# A helical minibinder against nucleoside 2-deoxyribosyltransferase

The binder covers a mostly helical surface of a bacterial nucleoside 2-deoxyribosyltransferase, where aromatic and aliphatic side chains lie among charged ones.

Target sequence: MKKRIFIAGIIQGSKVGKSIHSQDYRERLKKTLAEYFLDWEIYCPVTNHPNSVEYTDEEATKTFLYHVDLVKHSGLVVAYLPEASMGTAIEMWEAYKSGVPVWTITPMKENWVVRITSQRIFGSIEELEDYLAAGGRING

Starting binder, 68 residues in three helices: NISLEEFEGLSKEEKIEFMEEMAEEFMEEMYEEAKKQGLSEDEIEEFMEELEDMMEEFMEDFEEAMNQ

Modelled complex:
């Protein structure tokens, strides 16, 4: 098991001019995961590429392909999925296919990508925090 | 599978084709996995329609970016 958590779902969609979802969830997730997964690398695309919002779409595509490869070599993917996203779906699938557990935070608990790929589904970050505080861990 | 170096060497048209093929392969793999996990024919049909809608949006965004 590789000691890396990949936080997926950082940039929803690639449409020019659309606002990016709040970054508060990233900082909250990173803090919580670091507290429970000591000595793990917590990889967050925005944090590791702080100007990715300003990247050209070609640069964003190369970053996406890099991330698709990175999830295959991670120990856990935590997907934040407030709405459907093909890019995040591909990352979740590539993780699942490679035997990497996927924990998904989403209101879309009936979404088939979510249901097929997720080891665990949380309706909110609070639910994930409660799970970890109760002694939850990767079942893999 | 293609390395980032190989991707960078593709023409604009080839990059678009690569991304389309990647998304199509994802959809095919999801179809087979849904069958393996026991989804009914109706559930699979609904799922694949959703994936097709997501792919259309994905490709529109990508093609728009490549034409800027």
């Amino acid at each position: 098991m590789k000691k890396r958590i990949f936080i997926a779902g950082i940039i929803q969609g690639s449409k020019v001019g659309k606002s990016i979802h709040s970054q508060d969830y990233r900082e909250r997730l990173k803090k919580t995961l670091a507290e429970y997964f000591l000595d793990w690398e917590i990889y967050c695309p925005v944090t590791n590429h702080p100007n990715s919002v300003e990247y050209t779409d070609e640069e964003a595509t190369k970053t996406f392909l890099y991330h698709v490869d990175l999830v295959k070599h991670s120990g856990l993917v935590v997907a934040y999925l407030p709405e459907a996203s093909m890019g995040t779906a591909i990352e979740m699938w590539e993780a699942y296919k490679s035997g990497v557990p996927v924990w998904t935070i989403t209101p879309m608990k009936e979404n088939w990508v979510v249901r097929i790929t997720s080891q665990r589904i949380f309706g909110s970050i609070e639910e994930l925090e409660d799970y970890l505080a109760a002694g939850g861990r990767i079942n893999g | 599978n293609i390395s980032l170096e190989e991707f960078e060497g593709l023409s604009k048209e080839e990059k678009i084709e690569f991304m389309e093929e990647m998304a199509e392969e994802f959809m095919e793999e999801m179809y087979e996995e849904a069958k393996k996990q026991g989804l009914s024919e109706d559930e699979i049909e609904e799922f694949m329609e959703e994936l097709e809608d997501m792919m259309e949006e994905f490709m529109e965004d990508f093609e728009e970016a490549m034409n800027q």

Every structure and outcome here is computed, and none is measured. Each candidate makes substitutions in the baseline, the best binder design so far, and is compared with it.

## Candidate 1

With valine in place of Gln37 and tyrosine in place of Glu50, predicted affinity is much lower. On helix 2, Val37 loses glutamine's hydrogen bonds to target Tyr96 and the Ile116 backbone. On helix 3, Tyr50 keeps a hydrogen bond to target Asn111 and adds packing there and at Ala84. Either substitution could be responsible, and neither is kept.

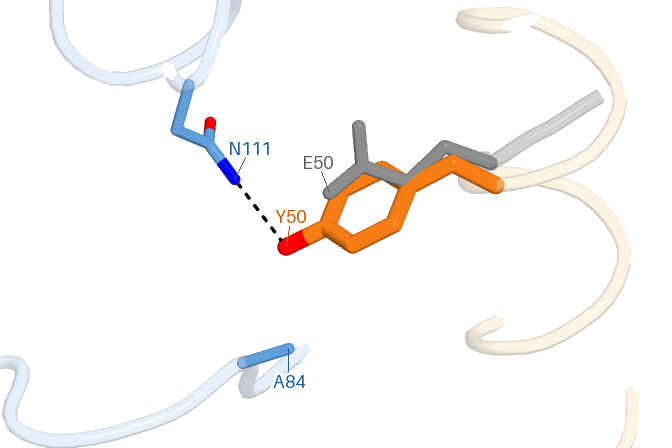
Tyrosine (orange) in place of Glu50 (gray), with target Ala84 and Asn111 (blue). Dashes in these pictures mark polar contacts in a single prediction; the description keeps to bonds found in a majority of the models.

## Candidate 2

Arginine in place of Glu8, serine in place of Met30, lysine in place of Leu39 and phenylalanine in place of Gln68 make a far poorer predicted binder. No reliable pose emerges. Plausibly, arginine repels target Lys62, Glu8's salt-bridge partner, while serine is too small to cover target Trp93, Val113 and Ile116.

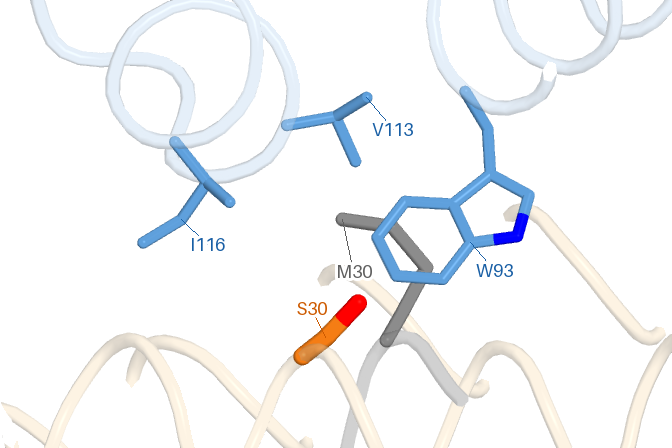
Serine in place of Met30, with target Trp93, Val113 and Ile116.

## Candidate 3

Given phenylalanine in place of Leu4, leucine in place of Phe26, isoleucine in place of Glu33 and glutamate in place of Asp61, the modelled interface deteriorates sharply. The binder's placement is uncertain. The baseline's Phe26 reaches from helix 2 to target Met86, Ala89, Ile90 and Trp93, a hydrophobic patch that leucine may underfill.

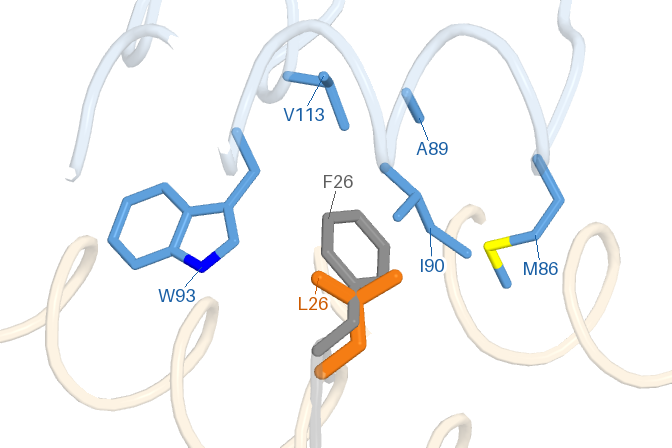
Leucine in place of Phe26, overlaid on the baseline pose, with target Met86, Ala89, Ile90 and Trp93.

## Candidate 4

Leucine in place of Phe47 and aspartate in place of Met54, both on helix 3, are together expected to help. Leu47 keeps target Trp112 but gives up Val113 and Ile116, and Asp54 touches only target Met86. Binder Met27 and Glu46 gain packing against target Met86 and Trp112 respectively, so smaller side chains may let their neighbours settle closer. This becomes the baseline.

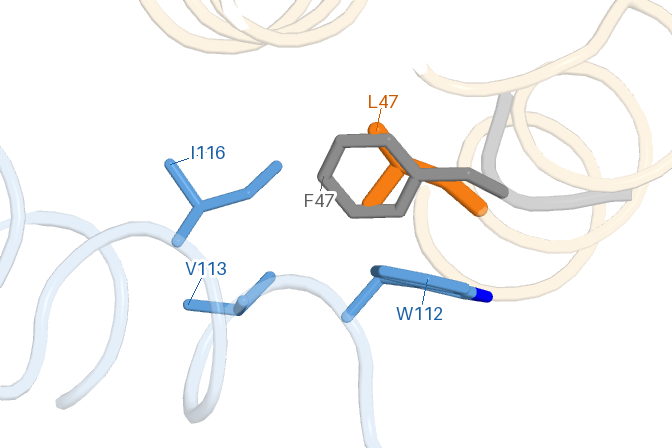
Leucine in place of Phe47, with target Trp112, Val113 and Ile116.

## Candidate 5

Tryptophan in place of Phe7, arginine in place of Gln37, glutamate in place of Asp54 and leucine in place of Met66 leave predicted affinity about level. Trp7 still covers target Thr61 and Leu65, and Arg37 reproduces glutamine's hydrogen bonds, which may explain the tie. The baseline stays.

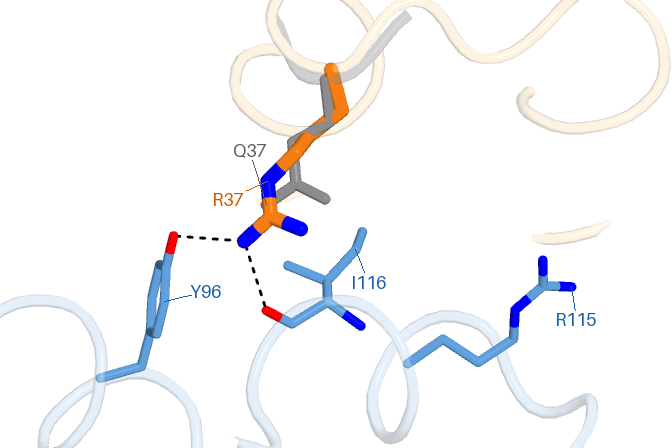
Arginine in place of Gln37, with target Tyr96 and Ile116.

## Candidate 6

With leucine in place of Glu8, histidine in place of Glu29, valine in place of Glu50 and tyrosine in place of Glu57, the modelled interaction gets much weaker. There is no dependable pose to inspect. Losing the salt bridges from Glu8 to target Lys62 and from Glu29 to target Lys97 may contribute.

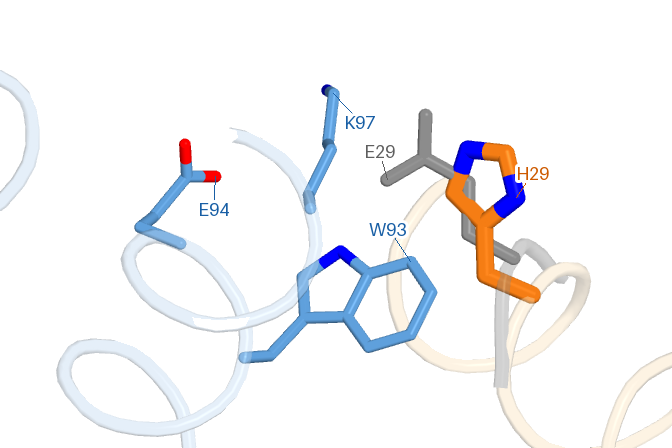
Histidine in place of Glu29, with target Trp93, Glu94 and Lys97.

## Candidate 7

Glutamine in place of Phe26 and valine in place of Glu43 are expected to hurt badly. The pose is unresolved, but a polar amide probably suits Phe26's hydrophobic patch poorly. Valine, a weak helix former, may also forfeit Glu43's contact with target Trp112.

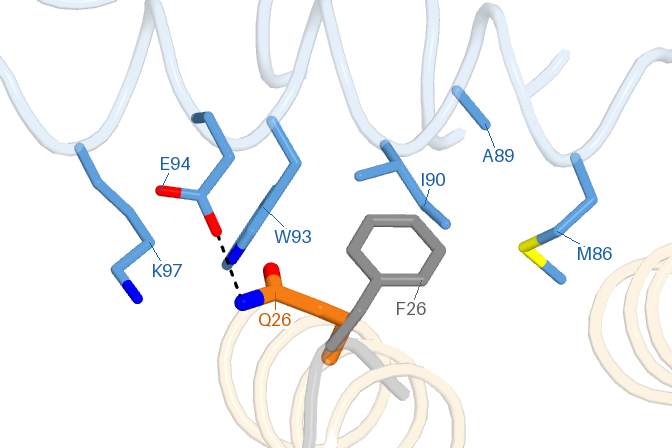
Glutamine in place of Phe26, with target Met86, Ala89, Ile90 and Trp93.

## Candidate 8

Carrying glutamine in place of Met19, lysine in place of Glu29, methionine in place of Leu39 and phenylalanine in place of Glu50, this is a much poorer predicted binder. It cannot be placed reliably. Lys29 may repel target Lys97, and Gln19 brings polarity where methionine lies against target Thr61 and Phe64.

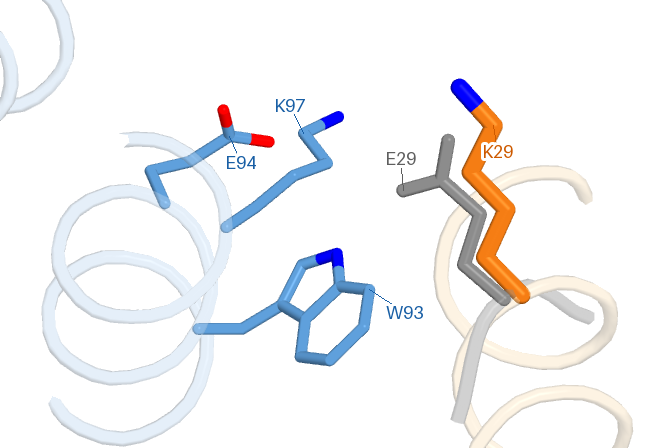
Lysine in place of Glu29, overlaid on the baseline pose, with target Trp93, Glu94 and Lys97.

## Candidate 9

With leucine in place of Phe7, aspartate in place of Glu57, valine in place of Met66 and tyrosine in place of Gln68, the modelled interaction holds roughly steady. Leu7 meets target Thr61, Lys62 and Leu65, suggesting that this helix 1 position needs no ring. Binder Asp57 and Tyr68 make no lasting contact. The baseline is retained.

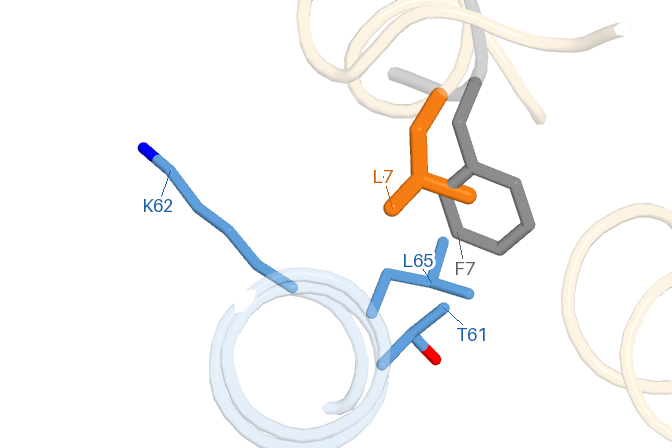
Leucine in place of Phe7, with target Thr61, Lys62 and Leu65.

## Candidate 10

Isoleucine in place of Leu4, aspartate in place of Phe7, alanine in place of Glu57 and lysine in place of Phe58 give far lower predicted affinity. No trustworthy pose results. Two rings that cover target Leu65 and Met86 become charges, which are probably costly to bury.

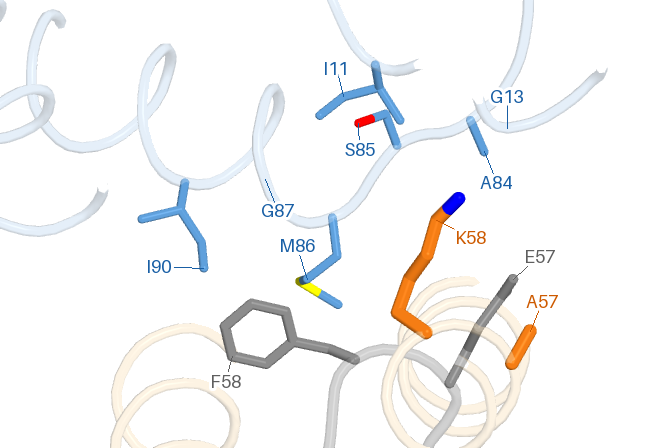
Lysine in place of Phe58 and alanine in place of Glu57, with target Ala84, Met86, Gly87 and Ile90.

## Candidate 11

With leucine in place of Phe26, aspartate in place of Glu29, isoleucine in place of Met55 and proline in place of Ala65, the modelled interface deteriorates severely. Its geometry is uncertain. The shorter side chains at 26 and 29 may miss target Trp93, and proline could disturb the end of helix 3.

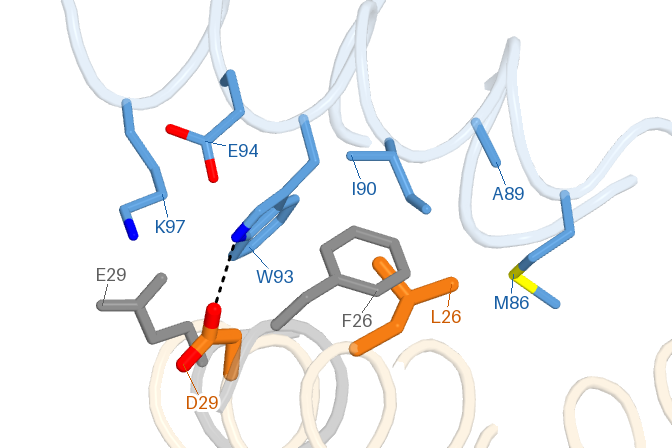
Leucine in place of Phe26 and aspartate in place of Glu29, with target Met86, Trp93 and Lys97.

## Candidate 12

Tyrosine in place of Leu4, arginine in place of Met19, aspartate in place of Glu33 and methionine in place of Phe58 are expected to hurt greatly. Without a reliable pose, one possible cause is arginine's charge arriving beside hydrophobic target Phe64. Tyrosine might also crowd target Lys62 and Leu65.

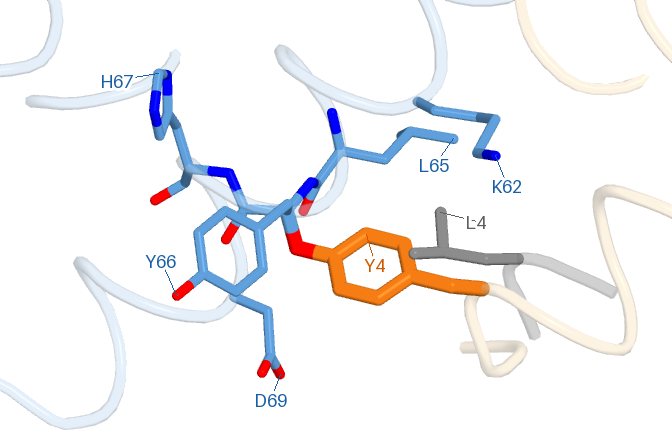
Tyrosine in place of Leu4, with target Lys62, Leu65 and Tyr66.

## Candidate 13

With glutamine in place of Leu4 and isoleucine in place of Glu43, the modelled interaction gets far weaker. The binder shifts: Gln4 trades target Lys62 and Leu65 for Tyr66, Ile43 leaves target Trp112, and Glu8 loses its salt bridge. New contacts from helix 2 apparently cannot compensate.

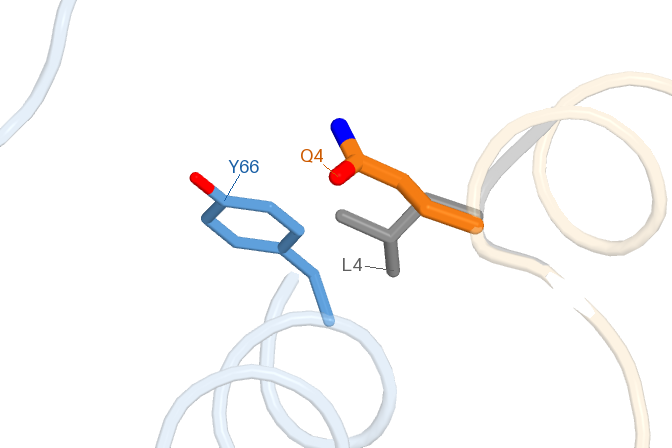
Glutamine in place of Leu4, with target Tyr66 and the baseline binder overlaid on the new pose.

## Candidate 14

Tryptophan in place of Phe7, proline in place of Met27, phenylalanine in place of Met30 and aspartate in place of Glu50 yield a far poorer predicted binder. Its position is unsettled. Trp7 is tolerated in candidate 5, so likelier causes include proline breaking helix 2 and Phe30 crowding target Trp93.

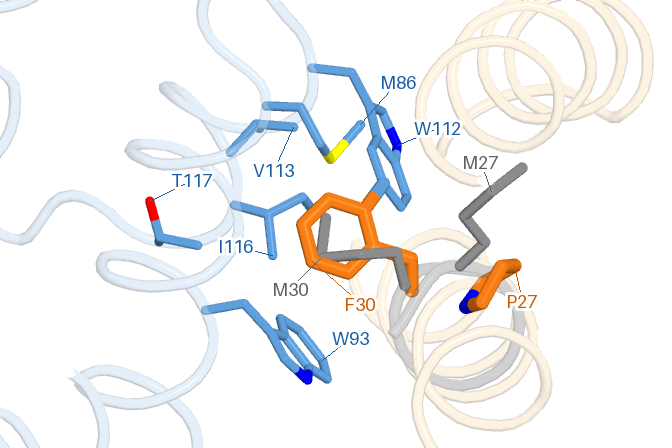
Phenylalanine in place of Met30 and proline in place of Met27, with target Met86, Trp93, Val113 and Ile116.

## Candidate 15

With methionine in place of Phe18, glutamate in place of Gln37, aspartate in place of Glu43 and lysine in place of Met66, predicted affinity is essentially unchanged. Met18 keeps target Leu65. Glu37 loses both hydrogen bonds, which are either dispensable or offset, perhaps by a new salt bridge from binder Lys12 to target Asp57. The baseline stands.

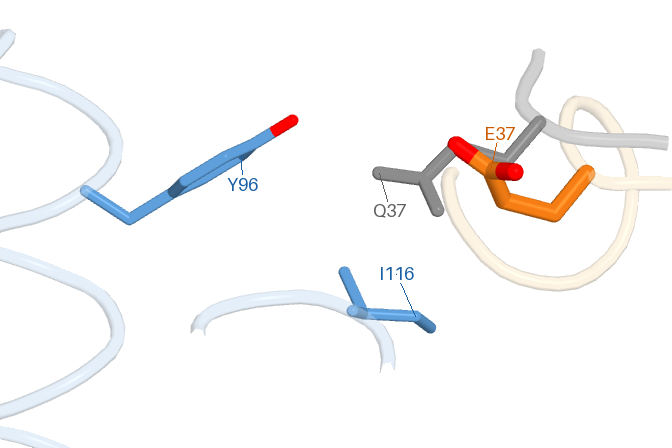
Glutamate in place of Gln37, with target Tyr96 and Ile116.

## Candidate 16

With tyrosine in place of Phe7, threonine in place of Ala34, glutamate in place of Asp61 and methionine in place of Phe62, the modelled interface improves. Tyr7 retains the ring's packing, reaches target Lys62 and adds a hydrogen bond to target Thr61. Met62 keeps contact with that threonine, and binder Ala65 gains a backbone hydrogen bond to target Glu58. Thr34 only grazes the target, and Glu61 has no stable contact. The gains seem to outweigh lost hydrogen bonds to target Tyr96, though no substitution is tested alone. All four enter the baseline.

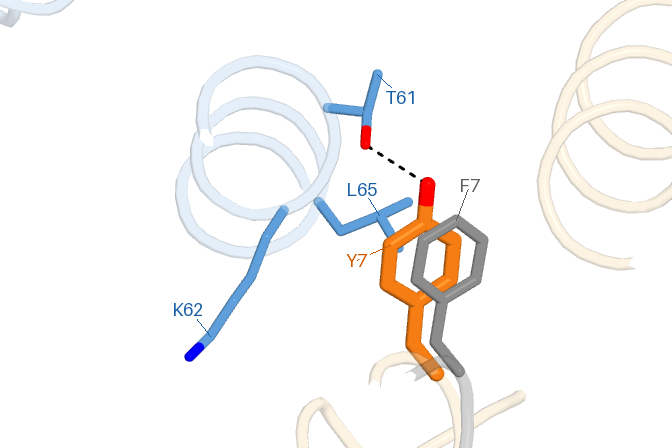
Tyrosine in place of Phe7, with target Thr61, Lys62 and Leu65.

## Candidate 17

Aspartate in place of Glu8, isoleucine in place of both Met22 and Phe26, and tyrosine in place of Met30 bring much lower predicted affinity. No convincing pose appears. Shrinking residue 26 while enlarging residue 30 may spoil the fit around target Trp93.

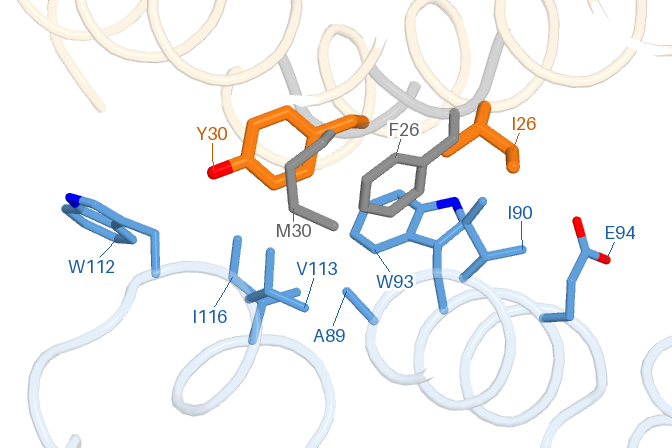
Isoleucine in place of Phe26 and tyrosine in place of Met30, with target Ile90, Trp93, Val113 and Ile116.

## Candidate 18

Isoleucine in place of Met22 and glutamate in place of Asp54 are expected to make little difference. Ile22 exchanges target Phe64 and Leu65 for Ile90, while Glu54 touches target Ala84 as well as Met86. Packing seems merely redistributed, and the baseline remains.

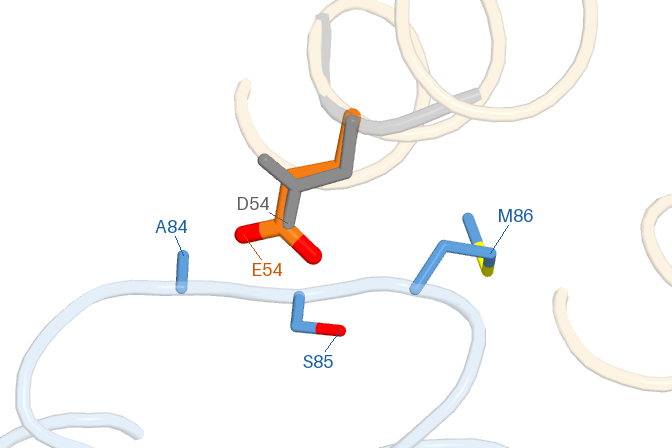
Glutamate in place of Asp54, with target Ala84, Ser85 and Met86.

## The final design

Candidate 16, which inherits both substitutions of candidate 4, is the best overall and a far better predicted binder than the start.

Final sequence: NISLEEYEGLSKEEKIEFMEEMAEEFMEEMYEETKKQGLSEDEIEELMEELEDDMEEFMEEMEEAMNQ

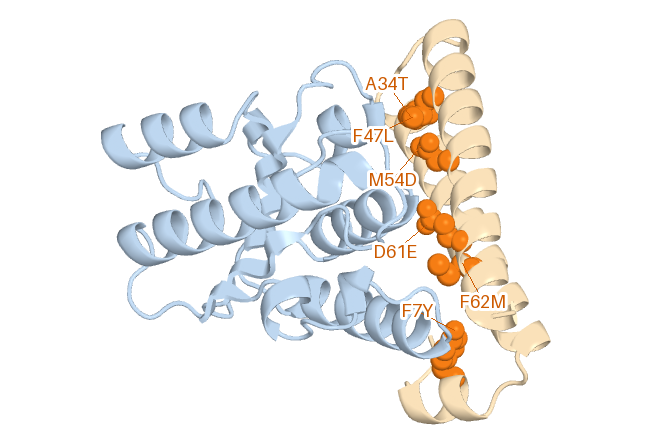
The final complex, with the target pale blue, the binder pale orange and side chains that differ from the start as orange spheres.

## What this target wants

The predictions favor a hydrophobic centre: binder Phe26 against target Met86, Ala89, Ile90 and Trp93, supported by binder Met19, Met30 and Phe58. Around it, they favor Leu4 on target Leu65, Glu43 on target Trp112, and Glu8 and Glu29 paired with target Lys62 and Lys97. Every candidate altering these binder residues, or Glu50, fares far worse, although grouped substitutions leave individual blame uncertain.

Binder position 7 suits a sizeable, uncharged side chain, with tyrosine offering a hydrogen bond to target Thr61. The smaller Leu47 and Asp54 are favored as a pair, and positions 18, 22, 37 and 66 accept some variation. The predictions argue against polar or charged groups at the central hydrophobic positions, aliphatic replacements for Phe26, rings at position 30, reversed charges facing the target's lysines, and proline within the helices.